# Fitting a minibinder to a GNAT acetyltransferase

A phenylalanine projects from a helix of the target, a GNAT family acetyltransferase from unclassified Hyphomicrobiales. Beside it lie a histidine-bearing loop and strands carrying charged side chains. A helical minibinder of 75 residues is modelled against this surface. All structures and outcomes here are computed predictions, and none comes from an experiment.

Target: MVEASVRIEERLTPEDQRLTFDRLLAFNVAVAGPLGHRELFVSLRQDEELCGACIGRTYWEWLFVDMLWVGDGFRKRGFGKALLGKAEDEARARGCRNVYLDTFSFQAPEFYRRLGYVQFGRLADFPKGHSRHFLTKEL

Starting binder: VSKEERDEDNLEFLKRAEKDIRKRVRKARKAGGAAAERELEAVRSYISLLAWHFRRQLNSRAYDQARELLDELFN

Here is the predicted structure of the unmutated complex.
């Protein structure tokens, strides 16, 4: 019998990547039920120009907010709240009950707190001299 | 491993997955019914998850192809 071994590889083949991806997904779905994964995009535009966006996804009736950005000329005018609010409304319409995200101490954690998000985790020195905060909100 | 090599691996990943995806959709649409509807939703979710994965890797070619497949099969 050949022993199994653990090693670092520079990369996995496409077949090995897909096997890993599919096997983990199948296990998760078998335990927790259908993922229901959908992307979610909200834009702020002036004419055709993108001036801000909220990018996330919904799965297992949760919203994950991956990115929230407002262009320099559009900050402090309520557009961040509007973008995030629209994403939350869409997530509610999809049947989501909660939202989560993370943000760094040097970004805008107070912005989210004022919008009803509560911290459930913090990682110190991520990056060094800063912290990473994990926030959630009931929809 | 260069970014170009990684991007080609992801495109090959998607190419192989697409063959299986199309087979699953065709079979489900031919069969119909509640079980077929659950299968179609599972496939939609799978393509959506692949797209998110490729976006996180900054592979716009694989992302675009996954989005095009999703749009083609599910409008």
């Amino acid at each position: 019998m050949v022993e199994a071994s653990v090693r670092i590889e520079e990369r996995l083949t496409p077949e090995d990547q897909r096997l890993t991806f599919d096997r983990l997904l199948a296990f998760n779905v078998a335990v927790a039920g259908p993922l229901g994964h959908r992307e979610l995009f909200v834009s702020l535009r002036q004419d055709e120009e993108l001036c801000g966006a909220c990018i996330g996804r919904t799965y297992w009736e949760w919203l994950f907010v991956d990115m929230l950005w407002v262009g320099d000329g559009f900050r402090k005018r309520g557009f961040g709240k509007a973008l995030l609010g629209k994403a939350e409304d869409e997530a509610r319409a999809r049947g989501c009950r909660n939202v989560y995200l993370d943000t760094f101490s040097f970004q805008a954690p107070e912005f989210y707190r004022r919008l009803g998000y509560v911290q459930f985790g913090r990682l110190a020195d991520f990056p060094k001299g800063h912290s990473r905060h994990f926030l959630t909100k009931e929809l | 491993v260069s970014k170009e090599e990684r991007d080609e691996d992801n495109l090959e990943f998607l190419k192989r997955a697409e063959k299986d995806i199309r087979k699953r959709v065709r079979k489900a649409r031919k069969a119909g019914g509640a079980a077929a509807e659950r299968e179609l939703e599972a496939v939609r979710s799978y393509i959506s998850l692949l797209a998110w994965h490729f976006r996180r890797q900054l592979n716009s070619r694989a992302y675009d192809q996954a989005r095009e497949l999703l749009d083609e099969l599910f409008n």

Edits always refer to the binder. Each mutant is made from, and compared with, the template, meaning the best design so far.

## Around the target's first helix

The first mutant combines E12W, R44Y, L49M and L50H. Binder Glu12 rests on target Pro14, Arg44 on target Arg38, and both leucines on target Phe21, with Leu49 also reaching target Leu25, Leu35 and His37. The mutant ranks far worse and has no reliable pose. Disturbing the hydrophobic cover of Phe21 is one possible cause among several.

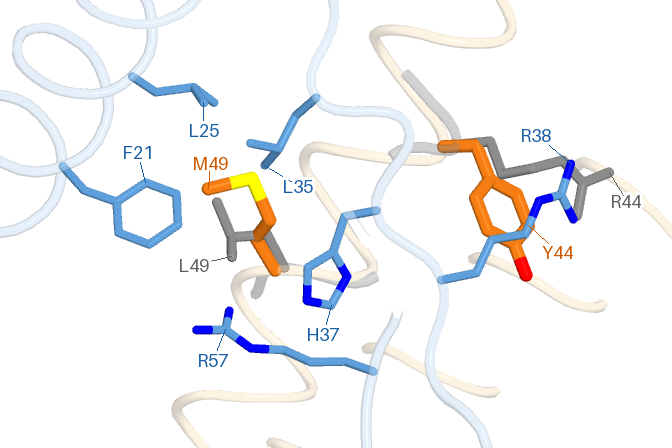
L49M and R44Y are overlaid on the earlier pose near target Phe21, His37 and Arg38, with old side chains gray, new ones orange and target residues blue. In every panel, a dashed line is a polar contact in that particular model; the text counts only contacts that most of the models share.

V1E and Y46E come next. Binder Val1 lies against target Glu10 and Arg11, while Tyr46 covers target Phe21 and Leu25 and hydrogen-bonds to Asp22. The pair is computed to be unfavorable, and its placement is uncertain. Each new carboxylate would sit near an acidic target residue, so repulsion is plausible.

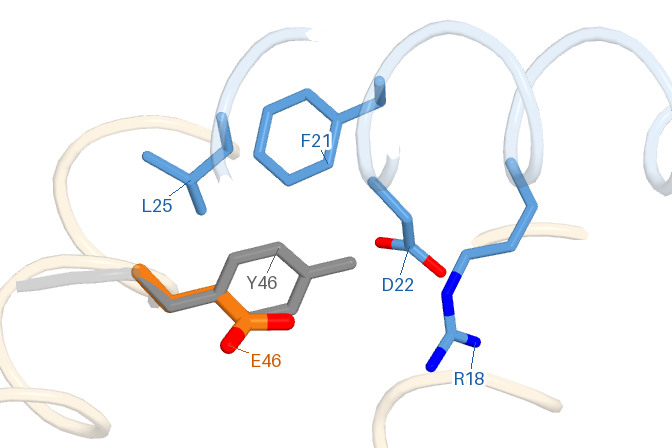
Y46E is shown with target Phe21, Asp22 and Leu25.

R16L replaces an arginine that forms a salt bridge with target Glu15 and a backbone hydrogen bond with target Arg18. Its companion, A17S, changes an alanine resting on that same Arg18. The result is a predicted gain, and this mutant becomes the template. Binder Leu16 packs against target Pro14 and Glu15, and Ser17 hydrogen-bonds to Arg18. These contacts apparently outweigh the lost salt bridges, which include one from binder Glu41 to target Arg38.

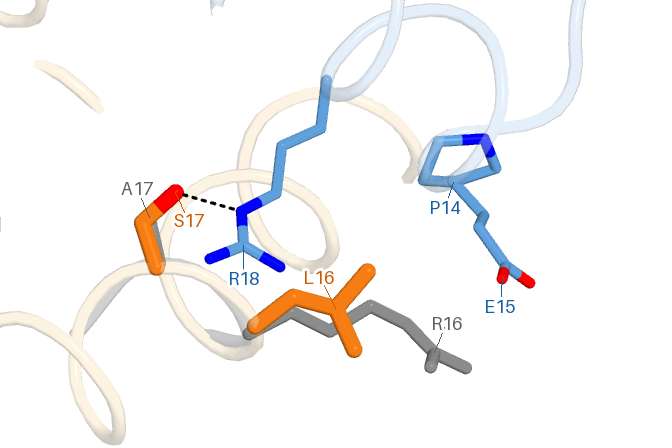
R16L and A17S are shown with target Pro14, Glu15 and Arg18.

I47V and H53Y alter residues with no persistent target contact in this template. The ranking hardly moves, and neither edit is kept. Binder Tyr53 reaches target Phe21 and hydrogen-bonds to Gln17, but binder Trp52 loses contact with target Phe64, perhaps offsetting the benefit.

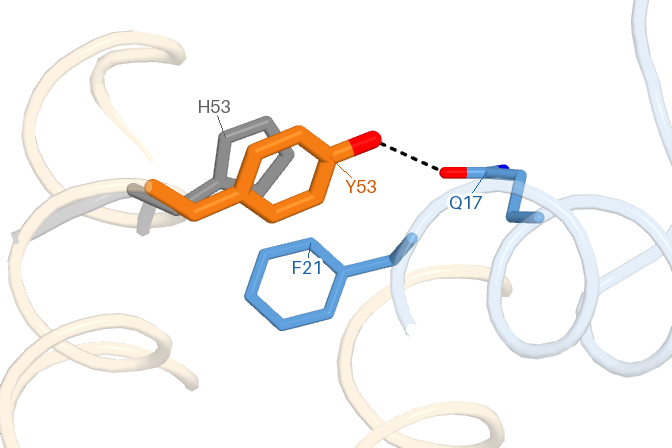
H53Y is shown with target Gln17 and Phe21.

H53Y returns alongside S2T, N10E and K15R. Of the old residues, only binder Asn10 even grazes the target, at Gln17. This mutant ranks better, and all four edits enter the template. Binder Tyr53 again meets target Phe21, and Trp52 again leaves target Phe64; the other edits add no contacts. Since the tyrosine also appears in the preceding, neutral mutant, it cannot take the credit alone.

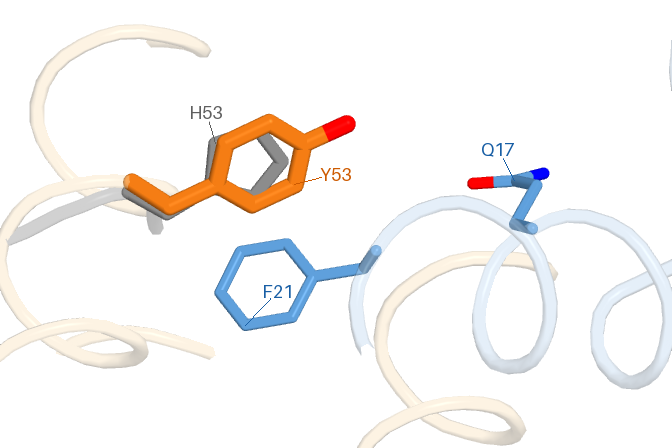
H53Y appears beside target Gln17 and Phe21.

## The histidine loop and neighboring strands

S45L and Y63K change a serine that hydrogen-bonds to the backbone of target Gly36 and His37, and a tyrosine that hydrogen-bonds to target Glu39. A large predicted loss follows, with no dependable pose. Leucine lacks a hydroxyl and may be too bulky so close to the loop, though the lysine could also contribute.

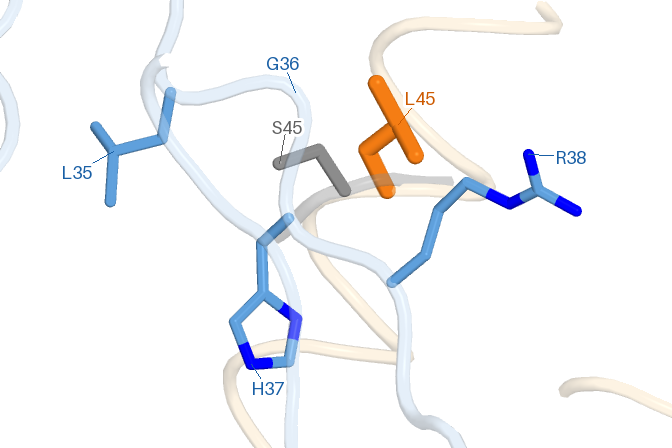
S45L is shown against the target loop around Gly36 and His37.

The next mutant carries F13M, S48E, L49Y and W52Y. Binder Phe13 spans target Pro14, Gln17, Arg18 and Phe21, and Ser48 hydrogen-bonds to target His37 and the Glu39 backbone. Leu49 sits between the target's helix and loop, and Trp52 lies on target His37 and Arg57. The combination is computed to be strongly unfavorable. Binder Met13, Tyr49 and Tyr52 keep their predecessors' partners, but Glu48 gives up the bonds to His37 and brings negative charge near Glu39, making it the likeliest cause.

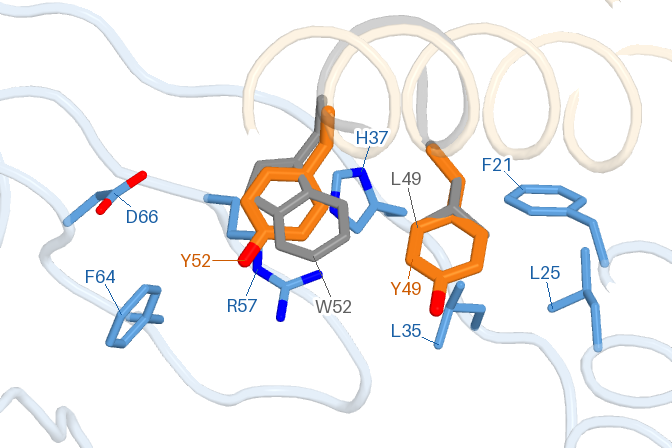
L49Y and W52Y are shown with target Phe21, Leu25, Leu35, His37 and Arg57.

E41D and A51V edit residues that only brush target Gly36 and Glu39, respectively. The mutant ranks much worse. Binder Asp41 makes no lasting contact, while Val51 packs on Glu39. Elsewhere, binder Arg44 loses contacts with target His37 and Arg38, and binder Glu5 its salt bridge to target Arg11. Valine may shift the binder, and both new residues favor helices less than the old ones.

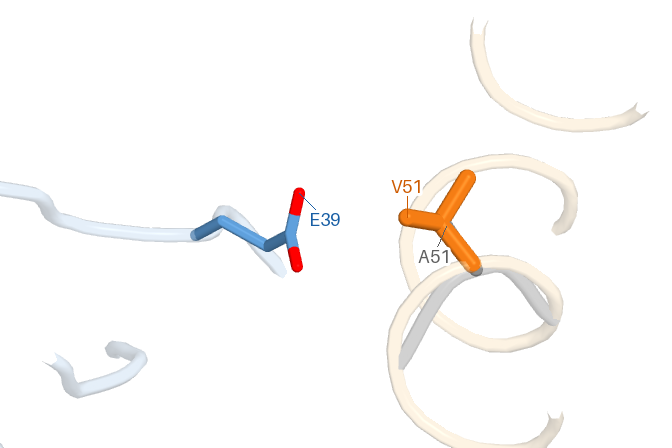
A51V is shown beside target Glu39.

Y46F and L49F alter two binder residues covering target Phe21 and Leu25, while Y63L and R67S replace hydrogen-bonding and salt-bridging partners of target Glu39. Together they bring a large predicted loss and no trustworthy pose. Stripping away polar groups that meet target Asp22 and Glu39 could be responsible, as could crowding at binder position 49.

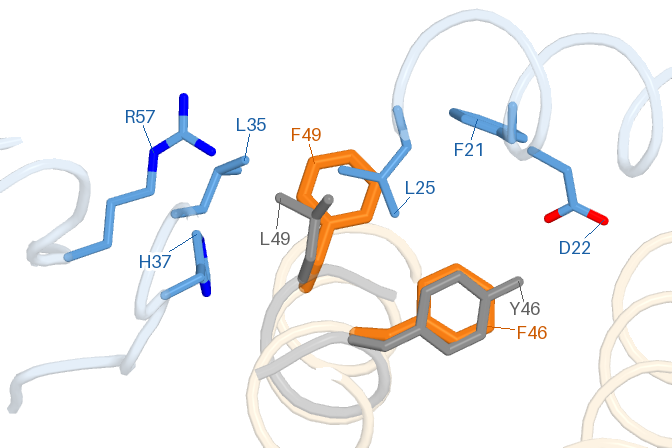
L49F and Y46F are shown with target Phe21, Asp22, Leu25 and His37.

S17A removes the hydroxyl bonded to target Arg18, and W52F shrinks the ring on target His37 and Arg57. Predicted binding is about the same, so the template stays. Binder Ala17 packs on Arg18 as Leu16 loses touch with it, and Phe52 keeps the tryptophan's partners while adding target Phe64. Unless the edits compensate for each other, neither the hydroxyl nor the larger ring seems essential.

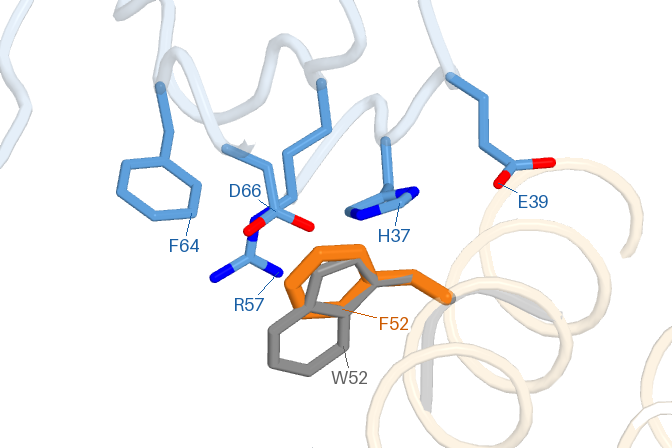
W52F is shown with target His37, Arg57 and Phe64.

L58E changes a loop residue with no steady target contact, and Y63S shortens the tyrosine bonded to target Glu39. This pair is computed to be favorable and is carried forward. Neither new residue holds on to the target, so the contacts do not explain the gain, though the tyrosine's hydrogen bond appears dispensable.

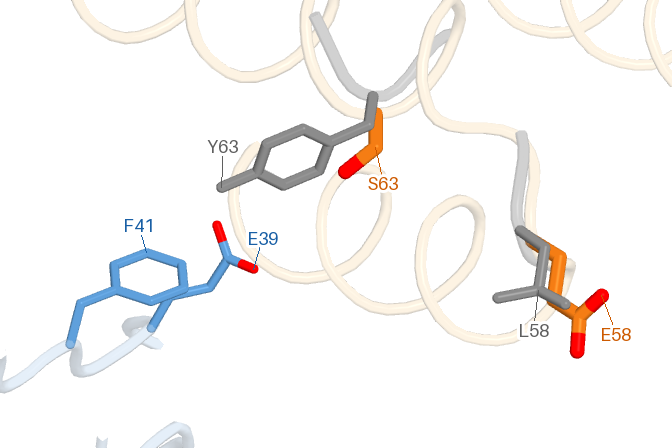
Y63S and L58E are shown with target Glu39 and Phe41.

E10Q edits a residue at the fringe of target Gln17, and R55I replaces an arginine bridging target Glu39 and Asp66. The mutant ranks far below the template. Binder Gln10 remains marginal, Ile55 scarcely reaches Glu39, and the salt bridge from binder Glu5 to target Arg11 disappears. Leaving the acidic patch without its arginine probably accounts for much of the loss.

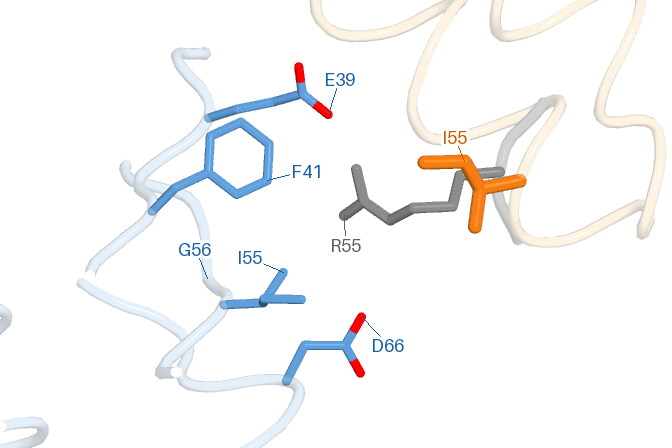
R55I is shown with target Glu39, Phe41 and Asp66.

S48Q and A51N enlarge the serine bonded to target His37 and Glu39 and the alanine just touching Glu39. The predicted loss is large. Both amides make only glancing contact, binder Ser45 loses its bond to target Gly36, and binder Arg56 approaches the like-charged target Arg57. Longer side chains seem unable to reproduce the serine's close fit.

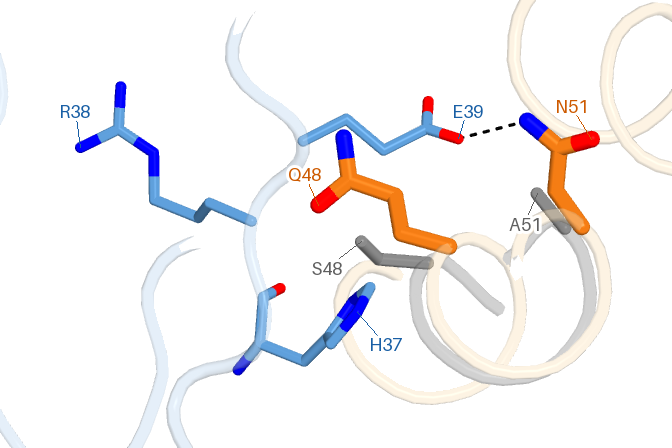
S48Q and A51N are shown with target His37, Arg38 and Glu39.

## Across both contact faces

E10D and E12D shorten side chains near target Gln17 and Pro14. In the same mutant, S48G removes the hydroxyl at target His37, and L50R replaces a leucine on target Phe21. It ranks far worse, without a credible pose. Glycine would forfeit side-chain hydrogen bonds and loosen the helix, while arginine would put charge on a hydrophobic patch.

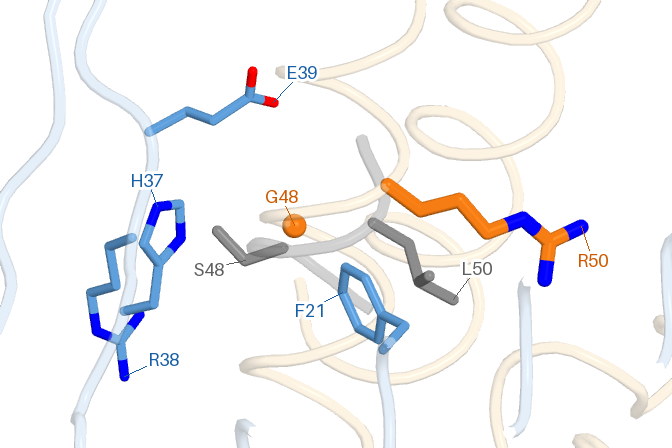
S48G and L50R are overlaid on the earlier pose near target Phe21, His37 and Glu39.

Another mutant joins V1M, S17A, D20E and W52Y. Binder Val1 contacts target Glu10 and Arg11, Ser17 and Asp20 hold target Arg18, and Trp52 covers target His37 and Arg57. Conservative as they look, the edits are computed to be very unfavorable and leave the pose unresolved. S17A was tolerated earlier, which points toward the other edits or their combination.

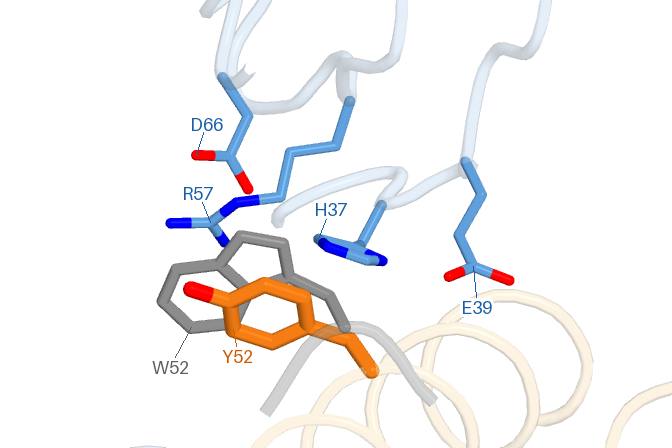
W52Y is shown with target His37 and Arg57.

E12L, L16V and S17Y change residues along target Pro14, Glu15 and Arg18, while S45T adds a methyl group beside target Gly36 and His37. Again the predicted loss is large and no pose is reliable. Tyrosine may not fit where alanine and serine do, and threonine may crowd the loop, but the effects cannot be separated.

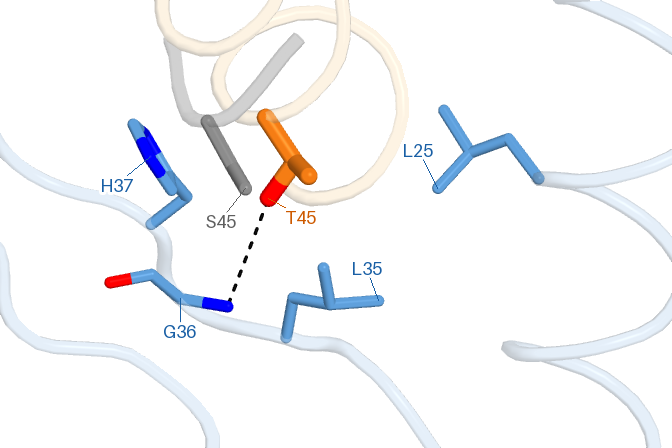
S45T is shown with target Leu35, Gly36 and His37.

D9N neutralizes an aspartate that pairs with target Arg11 and rests on Pro14, and R44K replaces an arginine near target Arg38. The mutant ranks worse. Binder Asn9 keeps the Pro14 contact and hydrogen-bonds to the backbone of target Leu12, while Lys44 only skims target His37. The new bond probably fails to repay the lost salt bridge.

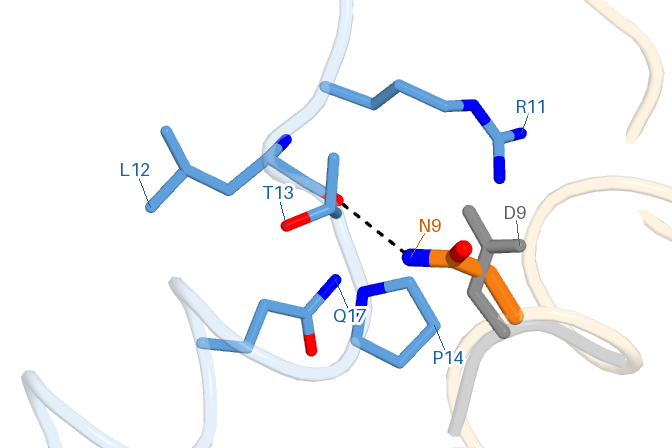
D9N is shown with target Arg11, Leu12 and Pro14.

## What the target wants

The best design carries S2T, N10E, K15R, R16L, A17S, H53Y, L58E and Y63S. It ranks far better than the start, with a confidently predicted interface.

Final binder: VTKEERDEDELEFLRLSEKDIRKRVRKARKAGGAAAERELEAVRSYISLLAWYFRRQENSRASDQARELLDELFN

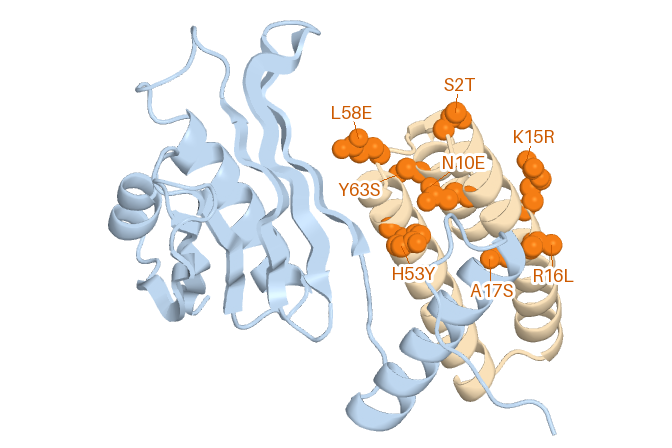
The final complex shows the target in pale blue, the binder in pale orange and side chains that differ from the start as orange spheres.

The predictions favor a hydrophobic and aromatic cover for target Phe21, supplied by binder Phe13, Tyr46, Leu49, Leu50 and Tyr53, with the Tyr46 hydroxyl meeting target Asp22. Binder Leu16 extends the packing to target Pro14. At the target's His37 loop, they favor small hydrogen-bonding serines at binder positions 45 and 48, and tryptophan or phenylalanine at 52.

Complementary charges surround this core. Binder Glu5 and Asp9 meet target Arg11, binder Asp20 meets target Arg18, and binder Arg55 and Arg67 meet target Glu39, with Arg55 also reaching target Asp66.

Because edits came in groups, these preferences are inferences. They argue against charging the cover of target Phe21, enlarging binder positions 45, 48 or 51, and removing the charge at binder position 9 or 55.